The target is an ECF-subfamily RNA polymerase sigma-70 factor from Myroides.

Target sequence: MKEDEFKNIFIPYHPKLYRIAFRFVQDSDVASDMVQEVYIKLWSQRNKLGSIKNPEAYSVTCLRNLCLDHLKKTKKEISFEQLSDKKAIEEVQDWSDETKVIQKILETLPEQQRTAFWLKHWEEYSNEEIEEQLGMSAINLRVSLSRARKTIKEQFLKWRKG

Starting binder: MSEDDEDVMEFLDGVEKRMNKVMKLLEKAVDNGNPKLAALLRKKLNQMLDKLVVLHAAFGGEGNKELEEKLERLLKMYKEFMEYIEKKEEEQ

This is the structural model for those sequences.
């Protein structure tokens, strides 16, 4: 794939990729860095990408993975001693356990189920688009999404009860 | 309404109360020009959104209209507030 072709296919996704990255990292400079890293990765794979039916969904999946890796490496929290409203911050900190539970539940899903679930519910891709991007039959996608929902529901209710 | 549905509704009531508190704190942090506190509070709201999206996907299609409507209202509230805050920050 030549440079002009790559730009025509992938550069139009920049606003969406930036918006998604900003949602994860909440920092404009870091979000720009994440989008740049996606483009570097896509460019390095450009000779394999010519057969992809949904390059947007592929780019979004790559970005999500890069952002999640970045967040794992940079788990350092802002020092609360530098913040002017310590009491308000302390009142909202107890949410971390609930967030960790949902994150852990999502991590228990097989990779294909987790990716399909994300594309379906965060990025709102059609089933046909997900089938094309992930190489799944309609039946396999339907079963995968159903299993993901069942696992999430069961694990959430179990956590609430016990 | 089932016991599980009531349990999820109680959880969502707590989420709503916490979202409102964090939203007020975030607006104040933006107004006062405290970007580090604002970034932390946005991270908290984004974590709340993640919970709502997961719960909407898992529970929202099972014929419990009240639960589905509550989840949709909370997701809309988050989206509208974040658009408002982004606009406010751009004007500064």
């Amino acid at each position: 794939m030549k440079e002009d072709e790559f730009k025509n296919i992938f550069i139009p996704y920049h606003p969406k990729l930036y918006r998604i990255a900003f949602r994860f990292v909440q920092d404009s400079d870091v979000a720009s860095d994440m989008v740049q890293e996606v483009y570097i990765k896509l460019w390095s794979q450009r000779n394999k990408l010519g057969s992809i039916k949904n390059p947007e969904a592929y780019s979004v999946t790559c970005l999500r993975n890069l952002c999640l890796d970045h967040l794992k490496k940079t788990k350092k929290e802002i020092s609360f001693e530098q913040l002017s409203d310590k009491k308000a911050i302390e009142e909202v900190q107890d949410w971390s356990d609930e967030t960790k539970v949902i994150q852990k539940i999502l991590e228990t899903l097989p990779e294909q189920q987790r990716t399909a679930f994300w594309l379906k519910h965060w990025e709102e891709y059609s089933n046909e688009e997900i089938e094309e991007q992930l190489g799944m039959s309609a039946i396999n996608l339907r079963v995968s999404l159903s299993r993901a929902r069942k696992t999430i529901k069961e694990q959430f209710l179990k956590w609430r009860k016990g | 309404m089932s016991e599980d549905d009531e349990d999820v509704m109680e959880f969502l009531d707590g989420v709503e109360k916490r979202m409102n508190k964090v939203m007020k704190l975030l607006e104040k942090a933006v107004d006062n020009g405290n970007p580090k506190l604002a970034a932390l509070l946005r991270k908290k709201l984004n974590q709340m959104l993640d919970k709502l999206v997961v719960l909407h996907a898992a529970f929202g299609g099972e014929g419990n209209k009240e639960l589905e409507e509550k989840l949709e209202r909370l997701l809309k509230m988050y989206k509208e507030f974040m658009e408002y805050i982004e606009k406010k920050e751009e004007e500064q």

Every complex here is a model, and every binding outcome is a prediction drawn from those models, not a measurement.

What does swapping F to L at position 11 do to binding? This first-helix binder residue rests against the target's E98, F156, W159 and R160. Predicted binding is about unchanged. Leucine loses W159 but keeps the rest, so a smaller hydrophobic side chain seems adequate. The starting binder remains the parent sequence.

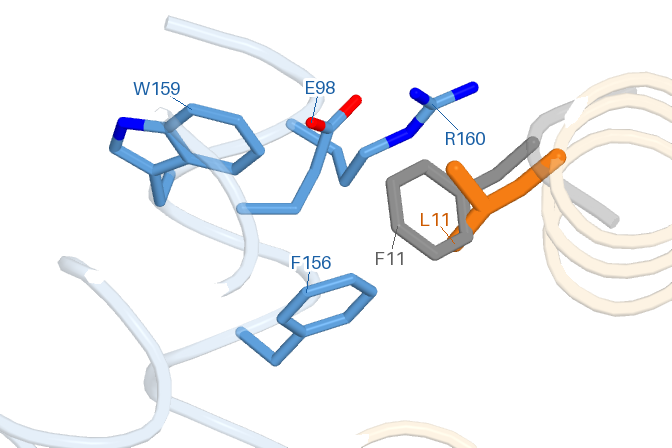
Position 11, F to L, beside target E98, F156, W159 and R160, with the old side chain gray, the new one orange and target residues blue. Here and below, any dashes link polar atoms that lie close in one sampled model; some don't hold up in repeat predictions, and the text doesn't count them.

Does K to L at position 36, where the binder's second helix grazes target Q82 and L83, make a stronger partner? No, a roughly equivalent one in the model. Leucine meets target I78 and binder K21 forms a salt bridge with target E91, while binder N46 loses its packing against target R23. The swap is dropped.

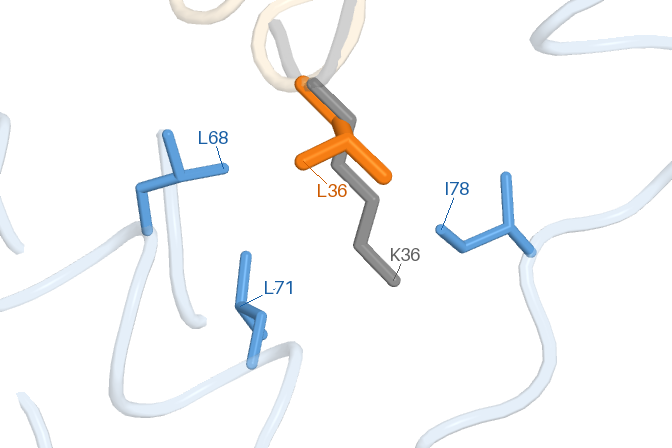
Position 36, K to L, near target L68, L71 and I78, with the old binder overlaid on the new pose.

Is binding impaired by Q to A at position 47 plus F to W at 59? In the second helix, Q47 brushes target T99, and F59 lies against target K153, F156 and L157. No, predicted binding is preserved. Alanine makes no lasting contact and tryptophan finds the same partners as phenylalanine, so the larger ring apparently adds little. Neither is kept.

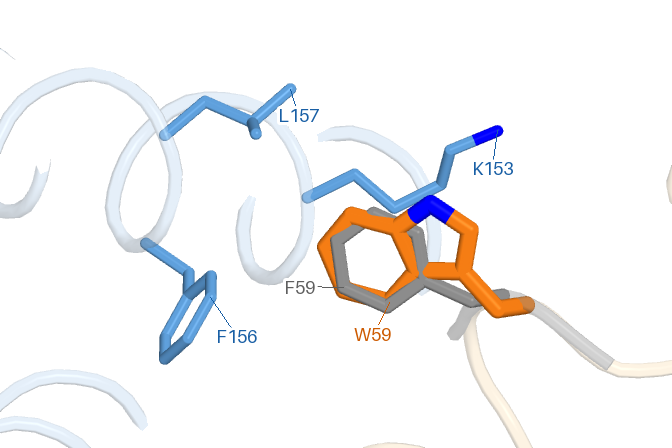
Position 59, F to W, with target K153, F156 and L157.

Imagine changing only N to E at position 34, a binder loop residue that skims target S84. How would affinity compare? It is predicted to be higher, and this variant becomes the parent sequence. Glutamate still only skims S84. The salt bridge from binder K21 to target E91 appears, but it also appeared with the position 36 swap without benefit, so the contacts don't really explain the gain.

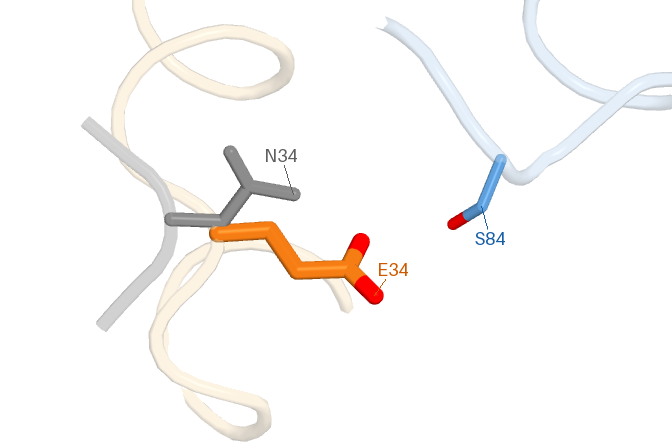
Position 34, N to E, next to target S84.

Would A to R at position 58, where the second helix sits against target I152, leave binding any different? Yes, it is predicted to be far weaker, and the swap is discarded. The model cannot place the binder reliably, so there are no new contacts to read. A long, positive side chain plausibly fits poorly beside hydrophobic I152 and the target's own positive R149 and K153.

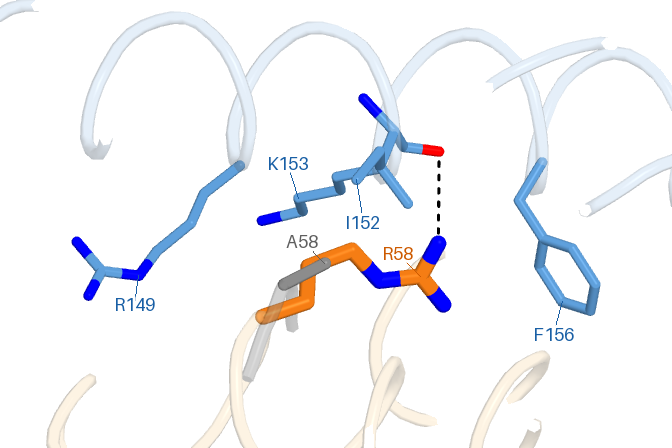
Position 58, A to R, with target R149, I152, K153 and F156.

What follows from L to M at position 40, K to R at 43, K to Y at 51 and E to W at 62? The first three, in the second helix, touch target F80, Q26, and T99 with I102, respectively; loop residue E62 forms a salt bridge with target K153. Predicted binding stays about level, so none is kept. Tyrosine adds E98 and hydrogen bonds to T99, and arginine holds Q26. However, methionine merely grazes I89, and tryptophan trades the salt bridge for packing. Gains and losses may cancel.

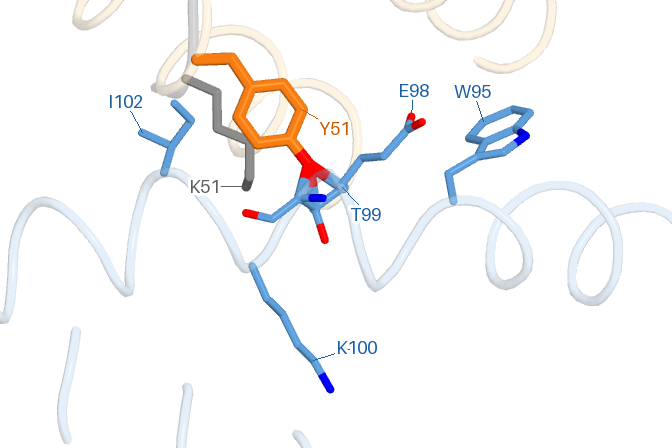
Position 51, K to Y, among target W95, E98, T99, K100 and I102.

Do F to M at position 11 and V to F at 22 give the target a stronger partner? In the first helix, F11 touches target F156, W159 and R160, and V22 touches target W95. No, the two binders are predicted to be about equal. The new ring at 22 extends to E91 and V92, but methionine gives up W159 and binder A58 loses target I152, perhaps offsetting it. The parent sequence stands.

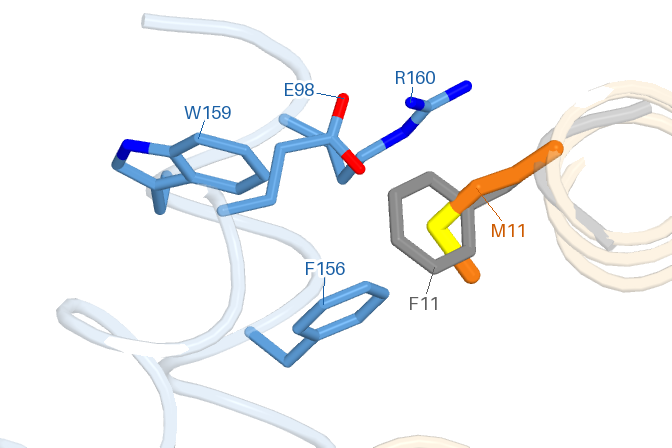
Position 11, F to M, beside target E98, F156, W159 and R160.

Is binding impaired by F to I at position 11 with V to H at 53? F11 has those same partners, while second-helix V53 leans on target H121 and W122. Yes, the model predicts weaker binding, and both are dropped. Isoleucine loses W159, as leucine and methionine did without evident harm. Histidine keeps W122 and hydrogen-bonds to the H121 backbone, but the binder's K21 salt bridge and N46 hydrogen bond to target R23 vanish. Histidine's polarity or isoleucine's branched shape could be responsible.

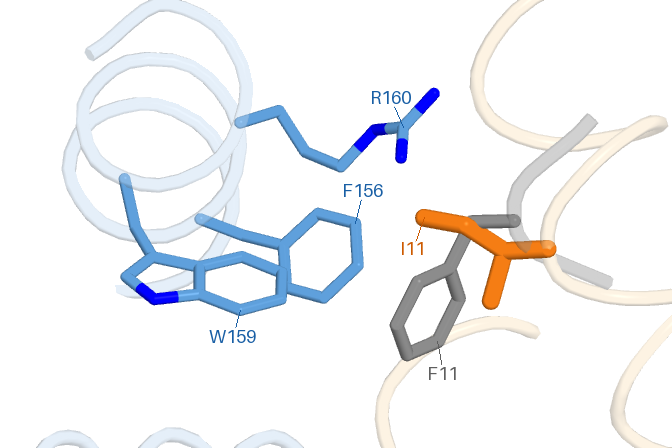
Position 11, F to I, with target F156, W159 and R160.

Picture E to Q at position 10, L to Q at 25, L to V at 40 and V to I at 54. How would affinity compare? E10 forms a salt bridge with target R160, L25 touches target A88, L40 touches target F80, and V54 nestles among target I102, L106, W122 and I152. Predicted affinity is much lower, so the set is rejected. Both glutamines lose their old partners, valine shifts to I89, and the K21 and N46 bonds again disappear. Isoleucine keeps its neighbors but might crowd them. No single swap can be blamed.

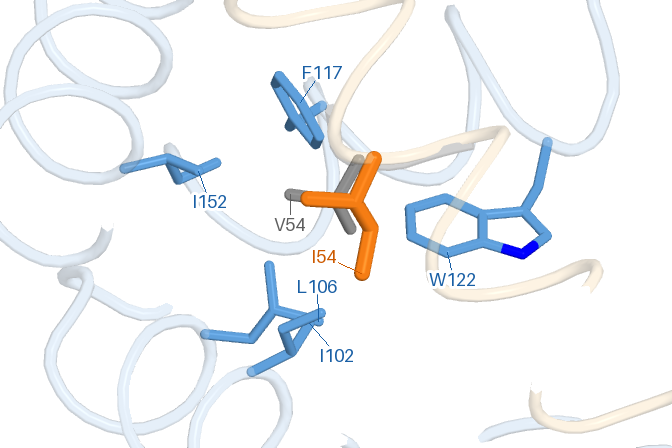
Position 54, V to I, among target I102, L106, F117, W122 and I152.

Would K to F at position 21, L to F at 40, V to I at 53 and A to V at 58 change binding? First-helix K21 pairs with target E91, while the others touch target F80, H121 with W122, and I152, respectively. Yes, binding is predicted to strengthen, and all four enter the parent sequence. F21 lies against target A88, V92 and W95, and F40 reaches I78, F80, V92 and Q93. I53 keeps its partners, while V58 adds R149 and K153. Broader hydrophobic coverage probably outweighs the lost salt bridge, though the credit belongs to the group.

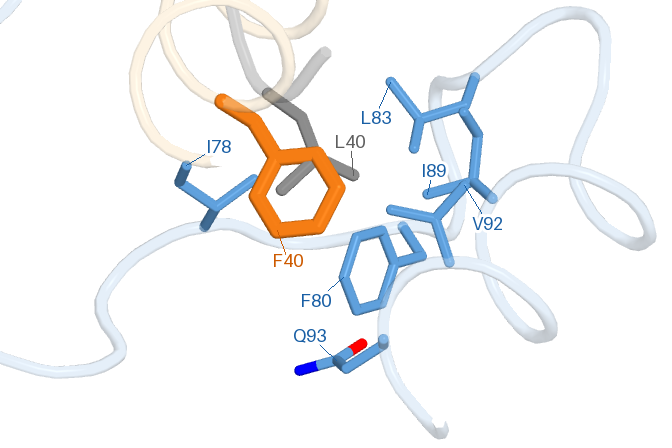
Position 40, L to F, with target I78, F80, L83, I89, V92 and Q93.

What is the consequence of F to L at position 21, whose ring now covers target A88, V92 and W95? Very little, by prediction. Leucine retains only W95, which suggests that the ring's wider reach is not essential. The parent sequence keeps F21.

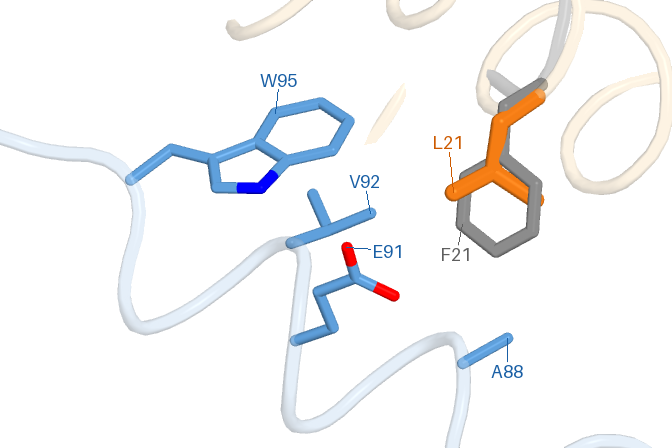
Position 21, F to L, near target A88, E91, V92 and W95.

Does R to K at position 42, a second-helix residue in glancing contact with target Q26, make a stronger partner? No, the computed result is about the same. Lysine settles more fully against Q26, but this swap preserves the charge and probably alters little that matters. R42 stays.

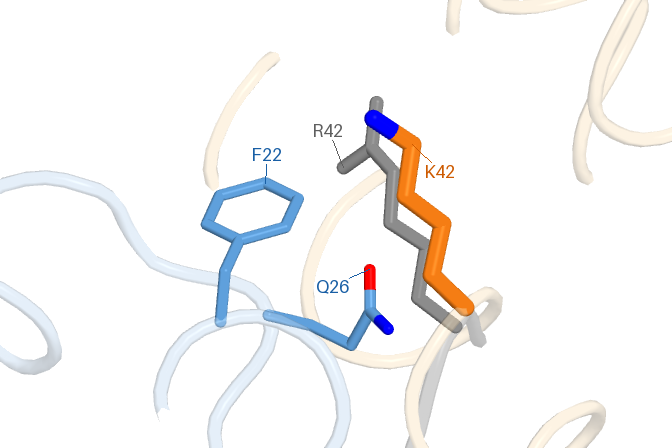
Position 42, R to K, beside target F22 and Q26.

Do D to W at position 7 and I to V at 53 impair binding? First-helix D7 just reaches target R160 and K161, and I53 contacts target H121 and W122. No, modeled binding holds steady. Tryptophan spreads over target F156, L157, W159 and R160, but binder F11 loses R160, so the rings may compete for one surface. Valine keeps isoleucine's partners. Neither swap is carried forward.

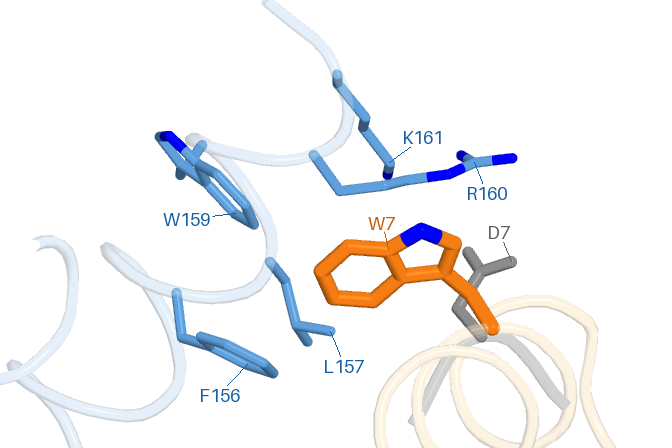
Position 7, D to W, with target F156, L157, W159, R160 and K161.

Suppose the second helix takes K to F at position 44 and K to V at 51, where the lysines touch target V92 and target T99 with I102, respectively. How would affinity compare? It is predicted to rise, giving a new parent sequence. F44 covers V92, W95 and S96, as binder M48 lets go of W95, and V51 keeps I102. This largely hydrophobic stretch likely prefers nonpolar partners to partly buried charges, although neither swap is tested alone.

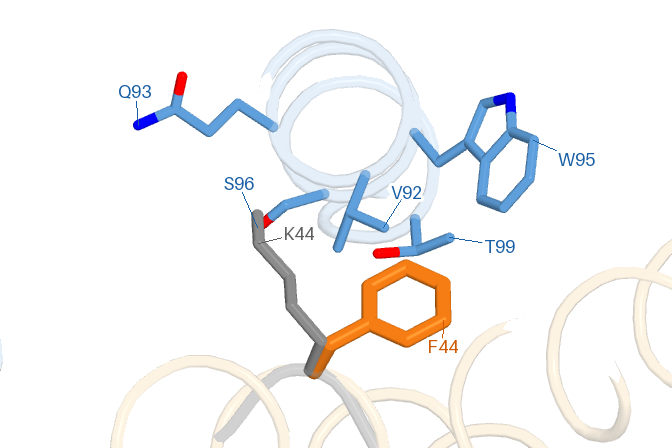
Position 44, K to F, among target V92, Q93, W95, S96 and T99.

Would binding differ with L to V at position 37, F to D at 40, F to V at 44 and Y to A at 78? The first three together cover target F80, L83, I89, V92, Q93, W95 and S96; third-helix Y78 makes no lasting target contact. Yes, predicted binding is weaker, and the variant is set aside. V37 reaches only Q82, V44 only V92, and A78 nothing. D40 touches I78 and F80 and hydrogen-bonds to the S79 backbone, while binder R42 bonds to target Q26. These polar gains apparently cannot replace the lost hydrophobic cover.

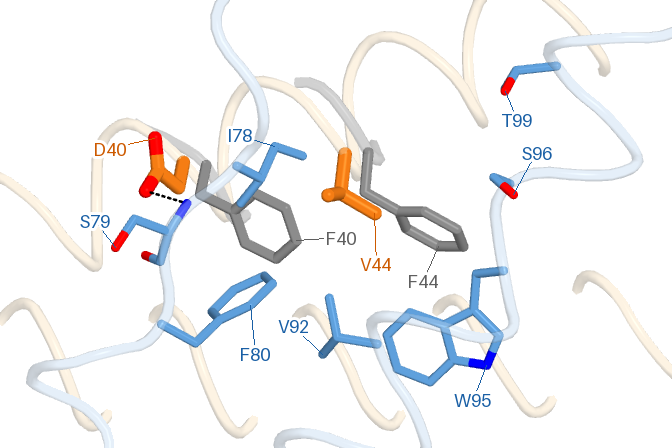
Position 40, F to D, and position 44, F to V, with target I78, S79, F80, V92, W95, S96 and T99.

What comes of V to E at position 8, V to F at 51, L to I at 55 and Y to W at 78? First-helix V8 brushes target F156 and L157, V51 touches target I102, L55 touches target F156, and Y78 has no steady partner. Predicted binding weakens, so none is retained. F51 adds F156, I55 keeps it, and W78 stays out of contact. E8 forms a salt bridge with target R160, but binder D7 loses its own, and binder D4 leaves target L157. The new bridge may simply replace an old one, and the cause of the decline remains unresolved.

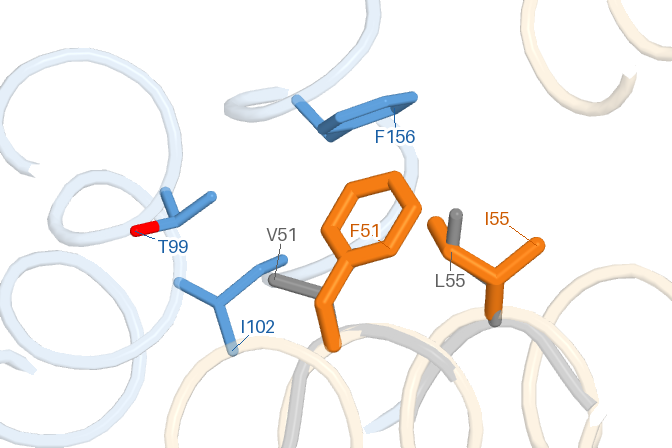
Position 51, V to F, and position 55, L to I, beside target T99, I102 and F156.

Does F to P at position 11, where the ring meets target F156, W159 and R160, make a stronger partner? No, a weaker one in the model, and F11 stays. Proline keeps only R160, the nearby salt bridges rearrange, and binder F44 loses target W95. Leucine and methionine both held F156, whereas proline leaves it and, lacking a backbone NH, probably disturbs the helix too.

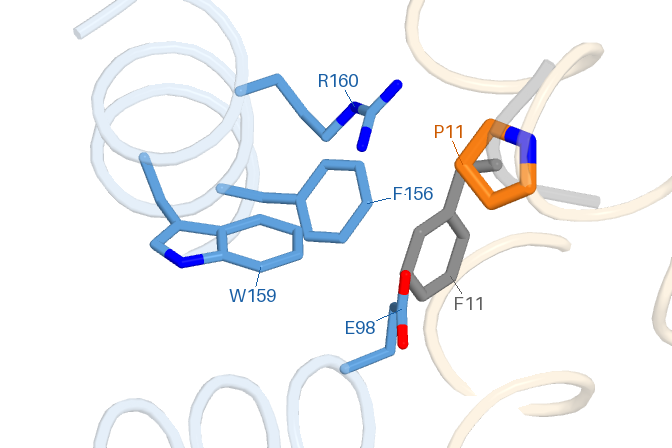
Position 11, F to P, with target E98, F156, W159 and R160.

Is binding impaired by V to G at position 54, where the binder presses against target I102, W122 and I152? Not at all; it is predicted to improve, and the swap is kept. Glycine only grazes I102 and W122, and binder D50 loses its packing against W122, but binder R18 gains packing against target E98 and F44 reaches target T99. Removing the side chain may let the helix seat better. That would fit the poor result of the variant containing I54, though its other swaps leave this uncertain.

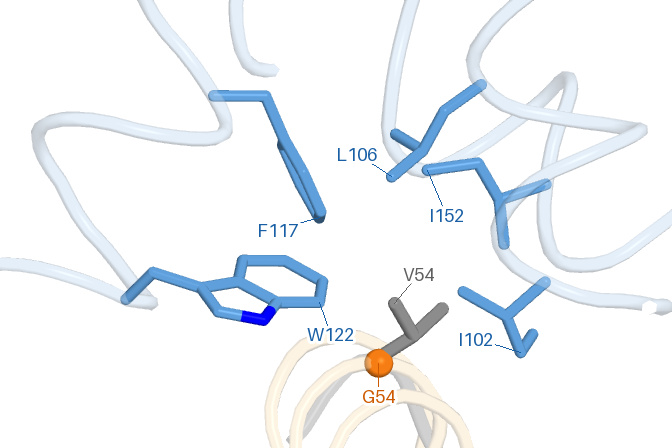
Position 54, V to G, among target I102, L106, F117, W122 and I152.

This variant is the best overall, with a confidently modeled interface and predicted binding far stronger than at the start. It carries F21, E34, F40, F44, V51, I53, G54 and V58.

Final binder: MSEDDEDVMEFLDGVEKRMNFVMKLLEKAVDNGEPKLAAFLRKFLNQMLDVLIGLHAVFGGEGNKELEEKLERLLKMYKEFMEYIEKKEEEQ

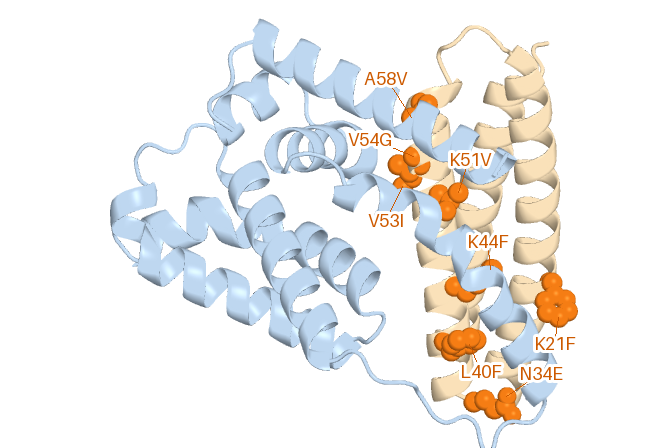
The final complex, with the target pale blue, the binder pale orange and side chains that differ from the start as orange spheres.

So what does this target want? The predictions favor hydrophobic cover from F80 through I102, supplied by binder F21, L37, F40, F44 and V51, with leucine also adequate at 21. They favor valine or isoleucine at 53 against target H121 and W122, glycine at 54, and a compact nonpolar residue at 58 against target I152. Around target F156, binder L55 and F59 join a sizable hydrophobic residue at 11, where leucine does about as well as phenylalanine.

Polar contacts complete the modeled interface: binder D4, D7 and E62 pair with target K161, R160 and K153, binder R18 pairs with target E98, and N46, Q47 and D50 add hydrogen bonds. Glutamate is favored at 34, for unclear reasons.

The predictions argue against arginine at 58 and proline at 11. Less certainly, since these came in groups, they disfavor histidine at 53, extra bulk at 54, and small or charged replacements for the rings at 40 and 44.